Q: What surface does this nanobody cover on its target, a bacterial DUF488 domain-containing protein?

A: It lies across a loop of mostly hydrophobic residues with an aspartate among them, and reaches onto the neighbouring helices. All the structures and outcomes here are computed predictions, untested by experiment.

Q: Here is the target sequence: MEVVIKRIYSNADAGDGARVLIDRLWPRGVRKEAAEIDLWLKSAAPSPELRTRWHADPAGHEPEHFAAFAAAYREELSQGEARDAVDQLVQLARNSKRLTLLYASRNETTNHAMVLRDAVLQRAAESGAELFSENLA

And here is the starting nanobody: QVQLVESGGGLVQPGGSLRLSCAASRSISNLAYMGWYRQAPGKERESVASHDDLIGTKYADSVKGRFTISRDNAKNTVYLQMNSLKPEDTAVYYCTTRLIRKSPNSWGQGTQVTVSS

Folding the sequences together gives this model.
Amino acid sequence: MEVVIKRIYSNADAGDGARVLIDRLWPRGVRKEAAEIDLWLKSAAPSPELRTRWHADPAGHEPEHFAAFAAAYREELSQGEARDAVDQLVQLARNSKRLTLLYASRNETTNHAMVLRDAVLQRAAESGAELFSENLA
Amino acid sequence: QVQLVESGGGLVQPGGSLRLSCAASRSISNLAYMGWYRQAPGKERESVASHDDLIGTKYADSVKGRFTISRDNAKNTVYLQMNSLKPEDTAVYYCTTRLIRKSPNSWGQGTQVTVSS
């Protein structure tokens, strides 16, 4: 399974596999009929409170500040509806050649999609649910 | 593999009401599509009510204003509230869900609704 992140404003590609939007708010300037998404998974996004706190921080993209955001977001992803959303993304990734997590943020190097991607990969590894591995082939 | 079980069907007089329930075996909080279809004897199965995570809620013209689709995420249950029932509403009602747009639908076994005086 392969899990990638991609801006929703980039062109859809047949190789994207399952295309899942992981923002809580609908992206500005994107028509729903043209979005080519397979699922809008709002429960995987940072909570409104966490998003507001992070967007209010003018230094939010600096390493220590982003690490604090990422730690808080990982905590959200470990429980409640957000945990269930990560579990669903793991299942989609197993059932697809690729899972593409779509986001609107302009900062492609410090964003919530990177944190979510790593959480999905870590949850998949912990579950050990793959029936086959390269070592058995 | 979501299992769906419908309930709440039965015999009701014209003008009456019923609420159908569709219990899901897994969380339904994050679906691309959920809906109710019906099939009367000798007729093709038709969409009655649906909710799409992008487009919103739609109803067949024949049920608008009388039927309401809803969901309770805590109970993993989809509902169809049917008011002002008519004999023409007599059918087997099926619940369906789709996890993502490109996946096949999951279907319940159906519940009979009979509207007769």
């Amino acid at each position: 399974m392969e899990v990638v992140i991609k801006r929703i404003y980039s062109n859809a590609d047949a190789g994207d596999g399952a295309r899942v939007l992981i923002d809580r708010l609908w992206p500005r300037g994107v028509r729903k009929e043209a979005a080519e998404i397979d699922l809008w998974l709002k429960s995987a996004a940072p909570s409104p409170e966490l998003r507001t706190r992070w967007h209010a921080d003018p230094a939010g993209h600096e390493p220590e500040h982003f690490a604090a955001f990422a730690a808080a977001y990982r905590e959200e992803l470990s429980q409640g509806e957000a945990r269930d959303a990560v579990d669903q993304l793991v299942q989609l990734a197993r059932n697809s050649k690729r899972l593409t997590l779509l986001y609107a943020s302009r900062n492609e190097t410090t964003n919530h999609a990177m944190v979510l991607r790593d959480a999905v990969l870590q949850r998949a590894a912990e579950s050990g649910a793959e029936l086959f591995s390269e070592n058995l082939a | 593999q979501v299992q769906l079980v419908e309930s709440g069907g039965g015999l009701v007089q014209p003008g009456g009401s019923l609420r159908l329930s569709c219990a899901a075996s897994r969380s339904i909080s994050n679906l691309a599509y959920m809906g109710w279809y019906r099939q009367a004897p000798g007729k093709e199965r038709e969409s009655v009510a649906s909710h799409d995570d992008l487009i919103g809620t739609k109803y067949a013209d024949s049920v608008k204003g009388r039927f309401t689709i809803s969901r309770d995420n805590a109970k993993n249950t989809v509902y169809l509230q049917m008011n002002s029932l008519k004999p023409e509403d007599t059918a087997v009602y099926y619940c369906t869900t789709r996890l993502i747009r490109k996946s096949p639908n999951s279907w319940g076994q159906g519940t009979q609704v009979t509207v007769s005086s």

Numbering each chain sequentially, without an antibody scheme, what touches what?

A: The binder's CDR1 meets target L41, S43 and Q88. CDR2 sits against target W26, I37 and W40, and CDR3 reaches target G17, D38, L39 and L92.

Q: The first step edits the binder with D53Y. What happens?

A: D53, in CDR2, hydrogen-bonds to the backbone of target W40. With tyrosine, predicted binding is far weaker, so the starting design remains the current lead. No reliable bound arrangement emerges, perhaps because the ring is too bulky so near the target's backbone.

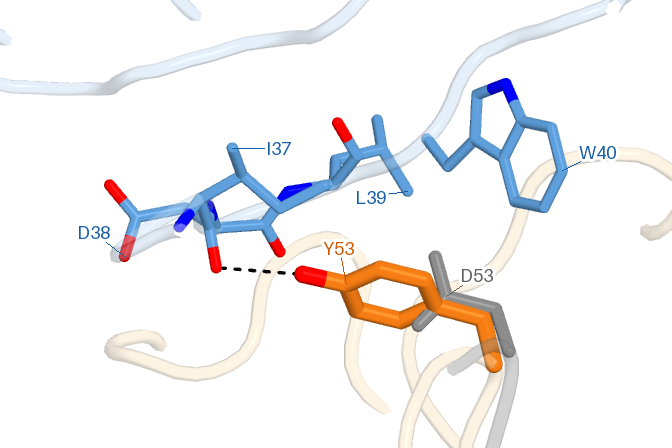
D53Y beside target I37, D38, L39 and W40, with the old side chain gray, the new one orange and target residues blue. The close-ups each come from a single predicted structure, whose polar contacts are dashed; only those that persist from model to model count as bonds in the text.

Q: What about I28V/K102R?

A: I28, in CDR1, has no lasting target contact. K102, in CDR3, rests against target D38, forms a salt bridge with it and hydrogen-bonds to the G17 backbone. Predicted affinity is essentially unchanged, and neither edit is kept. Arginine makes the same contacts, suggesting that either long, positive side chain serves.

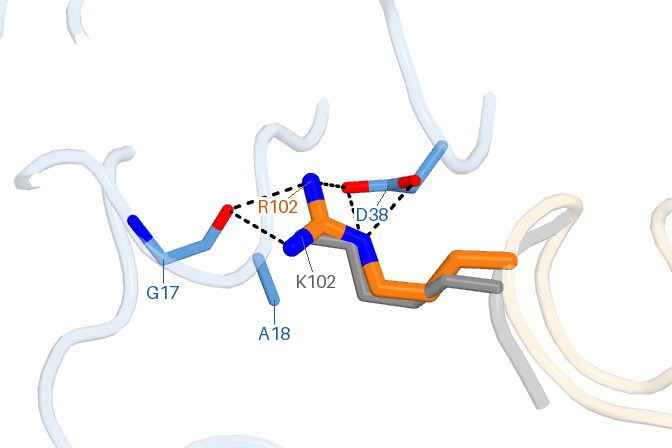
K102R with target G17, A18 and D38.

Q: And I28V/L54I?

A: I28V is now paired with an edit in CDR2, where L54 lies against target W26, I37 and W40. Predicted affinity is higher, and both edits enter the current lead. I54 keeps those contacts and adds target K32, while binder R101 gains a hydrogen bond to the target's I37 backbone. V28 still makes no steady contact, so isoleucine's shape is the likelier cause, though it is not tested alone.

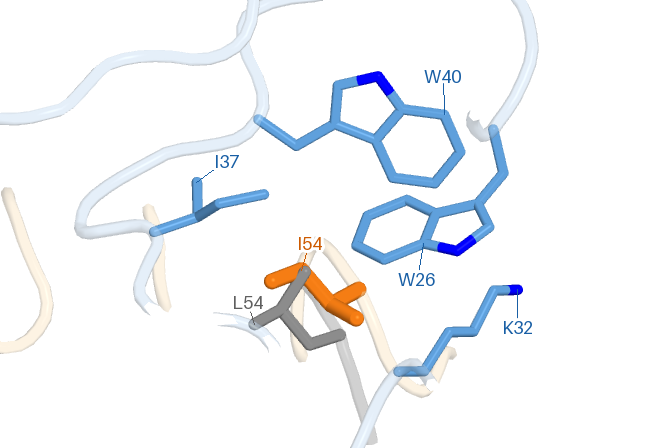
L54I among target W26, K32, I37 and W40.

Q: How does A32Y/I54S fare?

A: Binder A32, in CDR1, only grazes target D38 and L39, while I54 occupies that largely hydrophobic patch. Predicted binding is much weaker, and the nanobody cannot be placed with confidence. Serine may leave the patch uncovered, or tyrosine may crowd the target loop.

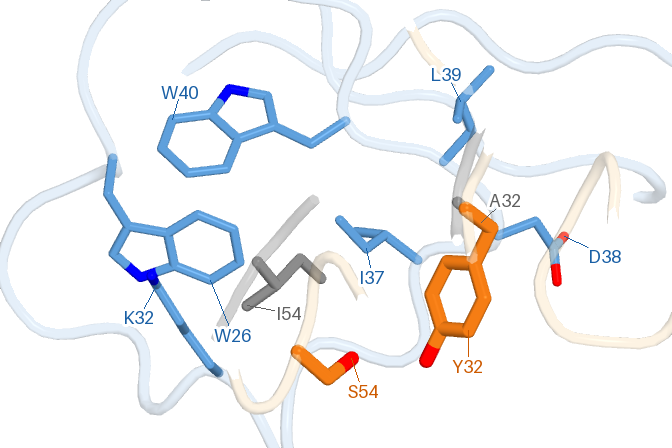
A32Y/I54S with target W26, K32 and I37 through W40.

Q: What does I100L/R101E do in CDR3?

A: I100 contacts target D38, L39 and L92. R101 lies against target D38 and hydrogen-bonds to the backbone there and at I37. The pair gives far lower predicted affinity. L100 keeps the same partners, but E101's only hydrogen bond is backbone to backbone with D38, and binder D53 and K102 lose their bonds to the target backbone. A negative charge beside D38 is a plausible cause, although leucine may contribute.

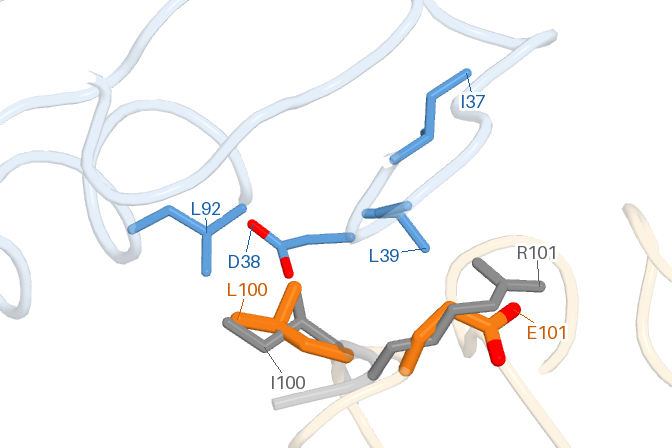
I100L/R101E near target I37, D38, L39 and L92.

Q: Suppose the edits are I54Y/I100F?

A: These isoleucines cover the target patches around W26 and L92, respectively. With aromatic rings in their place, predicted binding is far weaker. There is no dependable complex to inspect, but one or both rings may be too large.

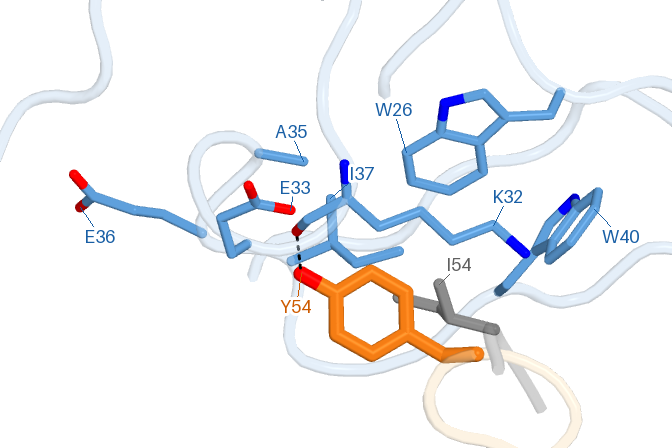
I54Y with target residues including W26, K32, I37 and W40.

Q: What comes of N30V/D53F?

A: N30, in CDR1, touches target L41 and hydrogen-bonds to S43 and Q88; D53 bonds to and rests against target W40. Predicted affinity is much lower. V30 keeps the L41 contact and a backbone bond to Q88, but has no side-chain hydrogen bonds. F53 spreads over target I37 through W40 without the backbone bond, and binder I54 loses most of its contacts. The ring may displace its neighbour, though either edit could be responsible.

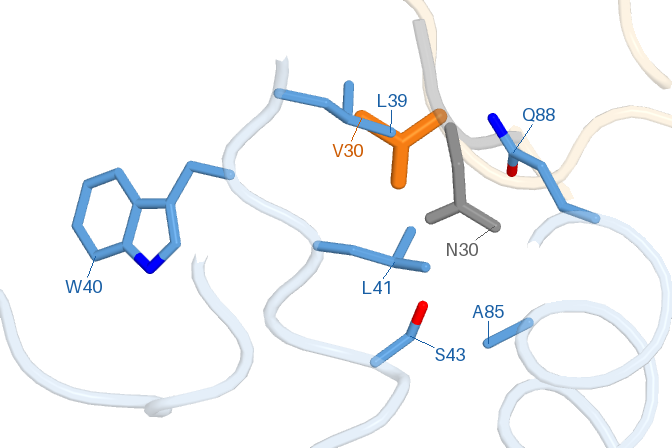
N30V with target residues including L41, S43 and Q88.

Q: And N30S alone?

A: This replaces the same asparagine at target L41, S43 and Q88. Predicted binding is stronger, and N30S joins the current lead. S30 keeps only the backbone bond to Q88, but its neighbours engage: binder V28 meets target Q88, and binder S29 bonds to target S43 and touches D84. A smaller residue seems to let CDR1 settle against the helices.

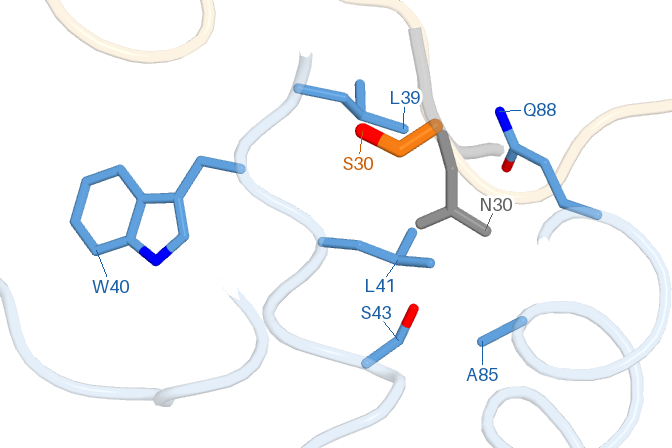
N30S near target L41, S43, A85 and Q88.

Q: Where does S30H/A32L take things?

A: S30 holds target Q88 through its backbone, and binder A32 just brushes target D38 and L39. This step leaves predicted affinity far lower. H30 touches target L41, D84, A85 and Q88 and bonds to S43 and Q88, yet the new contacts of binder V28 and S29 vanish, and L32 adds nothing. Bulk at either position may unseat CDR1, however well histidine itself connects.

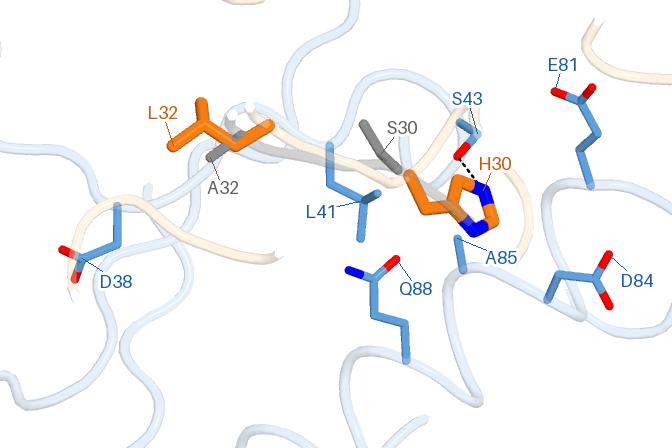
S30H/A32L with target residues including D38, L41, S43, D84 and Q88.

Q: What is the effect of D53N?

A: D53 still bonds to the backbone of target W40. The amide brings higher predicted affinity and is carried into the current lead. N53 keeps that bond and also leans on W40, although binder I54 loses its W40 contact and R101 its bond to target I37. Asparagine probably offers the same compact, polar fit without the cost of partly burying a charge.

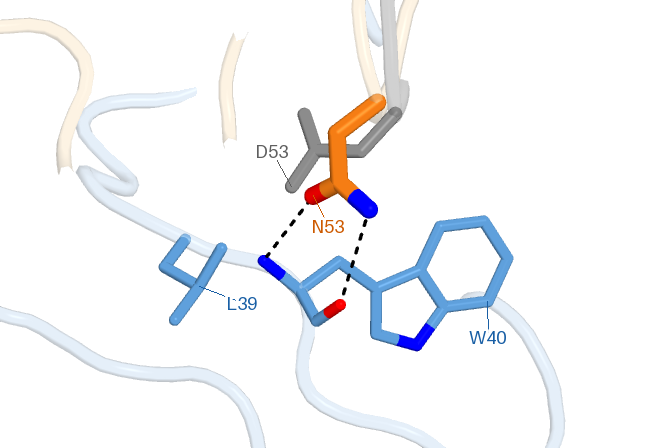
D53N beside target L39 and W40.

Q: How about R101N?

A: R101 rests on target D38, and their backbones share a hydrogen bond. Predicted binding becomes much weaker. N101 keeps both contacts and adds a bond to the target's I37 backbone. In CDR1, S30 gains a bond to target Q88, but V28 and S29 lose contacts. That shift may matter, as may removing a positive charge near D38.

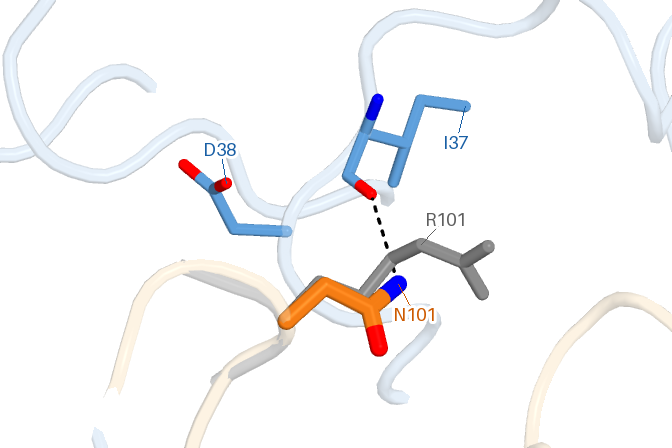
R101N with target I37 and D38.

Q: What happens with N53L/I55P in CDR2?

A: N53 holds the backbone of target W40, and I55 lies against target K32 and E33. Predicted affinity ends up far lower. L53 loses the hydrogen bond and takes over target W26 and I37 from binder I54, while P55 makes no steady contact. The loop appears to rearrange, whether through the lost polar anchor or proline's constrained backbone.

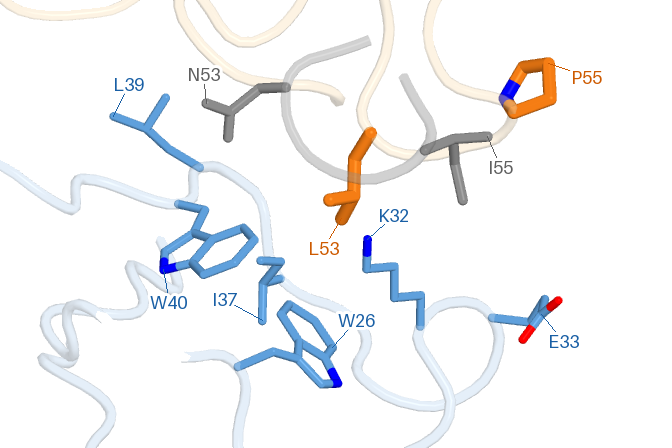
N53L/I55P with target residues including W26, K32, E33, I37 and W40.

Q: And S29A in CDR1?

A: S29 hydrogen-bonds to target S43, touches D84 and A85, and bonds through its backbone to Q88. Predicted binding is about the same, so the current lead keeps serine. Alanine loses only the S43 bond, and binder I54 regains target W40. The hydroxyl therefore looks dispensable.

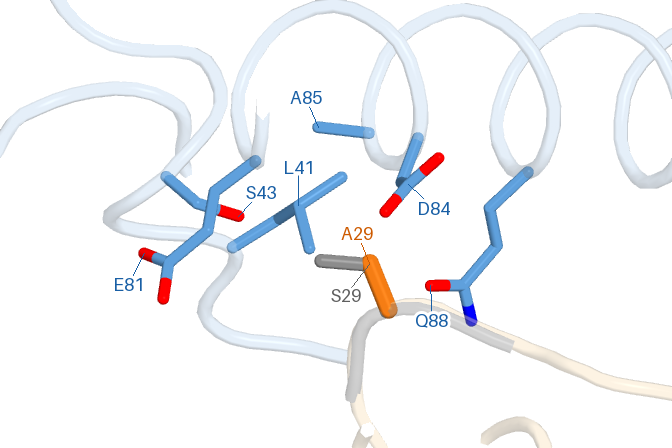
S29A near target S43, D84, A85 and Q88.

Q: What does R101Y give?

A: The arginine, as before, lies on target D38 and pairs with its backbone. With tyrosine, predicted affinity is much lower. Y101 keeps both contacts, so they do not explain the result. Glutamate, asparagine and tyrosine all remove the positive charge, which suggests an electrostatic role for arginine.

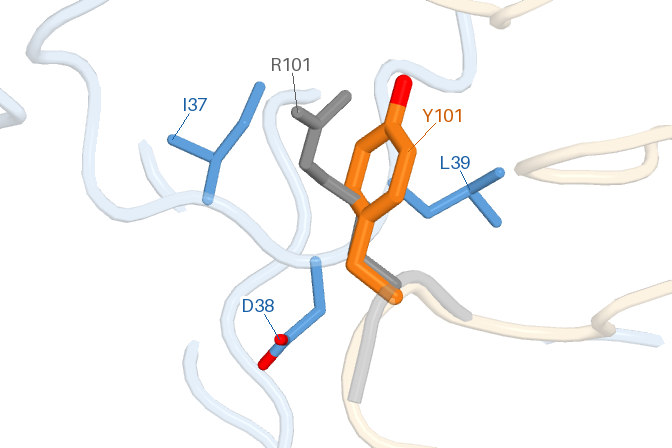
R101Y beside target I37, D38 and L39.

Q: How does I55N/I100Y turn out?

A: I55 contacts target K32 and E33, and I100 contacts target D38 and L92. Predicted binding is weaker. N55 only skims K32, though binder I54 gains a backbone bond there. Y100 retains just L92, and binder K102 loses its hold on target G17 and D38, salt bridge included. Tyrosine may push CDR3 out of place, but the two edits cannot be separated.

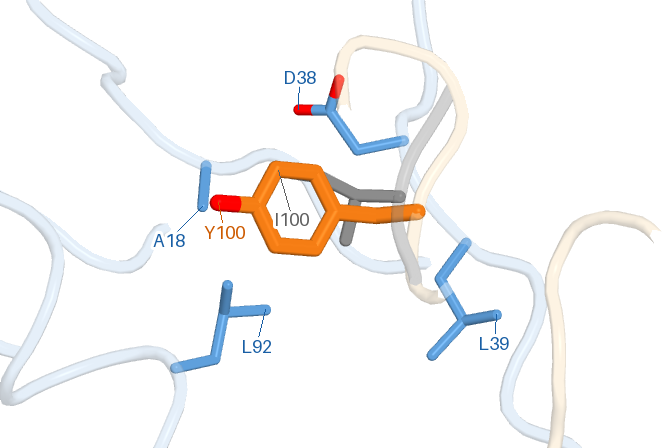
I100Y with target A18, D38, L39 and L92.

Q: What about A32V?

A: Binder A32 scarcely reaches target D38 and L39. Valine makes predicted binding far weaker. It does contact L39, but binder V28 loses target Q88, and S29 loses target S43 and D84. Even a little extra bulk seems to shift CDR1, consistent with the steps containing leucine or tyrosine here.

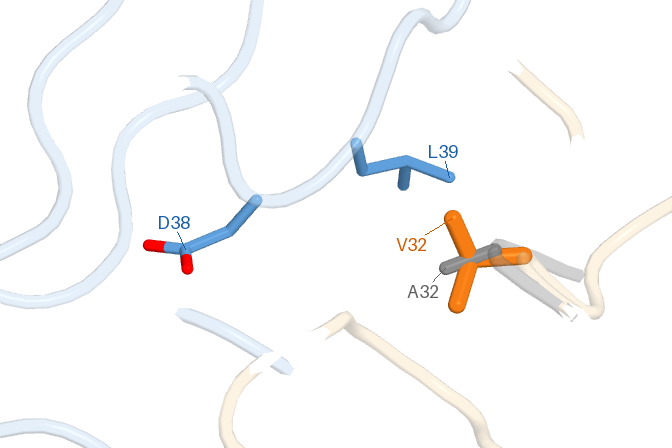
A32V beside target D38 and L39.

Q: Which design is best overall?

A: The one carrying I28V/N30S/D53N/L54I. Its predicted affinity is far higher than the starting design's, and its interface is modelled with confidence.

Its sequence is: QVQLVESGGGLVQPGGSLRLSCAASRSVSSLAYMGWYRQAPGKERESVASHDNIIGTKYADSVKGRFTISRDNAKNTVYLQMNSLKPEDTAVYYCTTRLIRKSPNSWGQGTQVTVSS

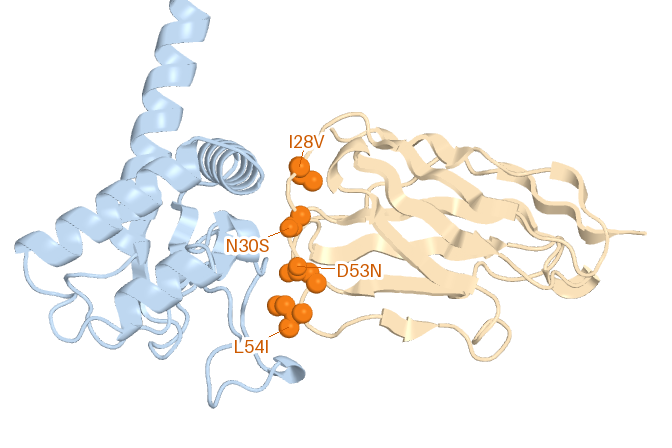
The whole final complex, with the target pale blue, the binder pale orange and the I28V/N30S/D53N/L54I side chains as orange spheres.

Q: So what does this target want from a binder?

A: In CDR1, the predictions favor small residues: serine at 30, alanine at 32 and either at 29, letting the loop lie against target D84, A85 and Q88. In CDR2, they favor a neutral, compact hydrogen-bonding residue at 53 for the target's W40 backbone, with isoleucines at 54 and 55 covering target W26, I37, K32 and E33. In CDR3, they favor isoleucine at 100 against target L92, then arginine at 101 and lysine or arginine at 102 around target D38.

They argue against enlarging binder position 32, putting an aromatic ring at 53 or removing the charge at 101. Rings at 30, 54 or 100, serine at 54 and proline or asparagine at 55 also look unfavorable, though that evidence comes only from paired edits. Extra contacts at one residue tend not to raise predicted affinity when its neighbours lose their own.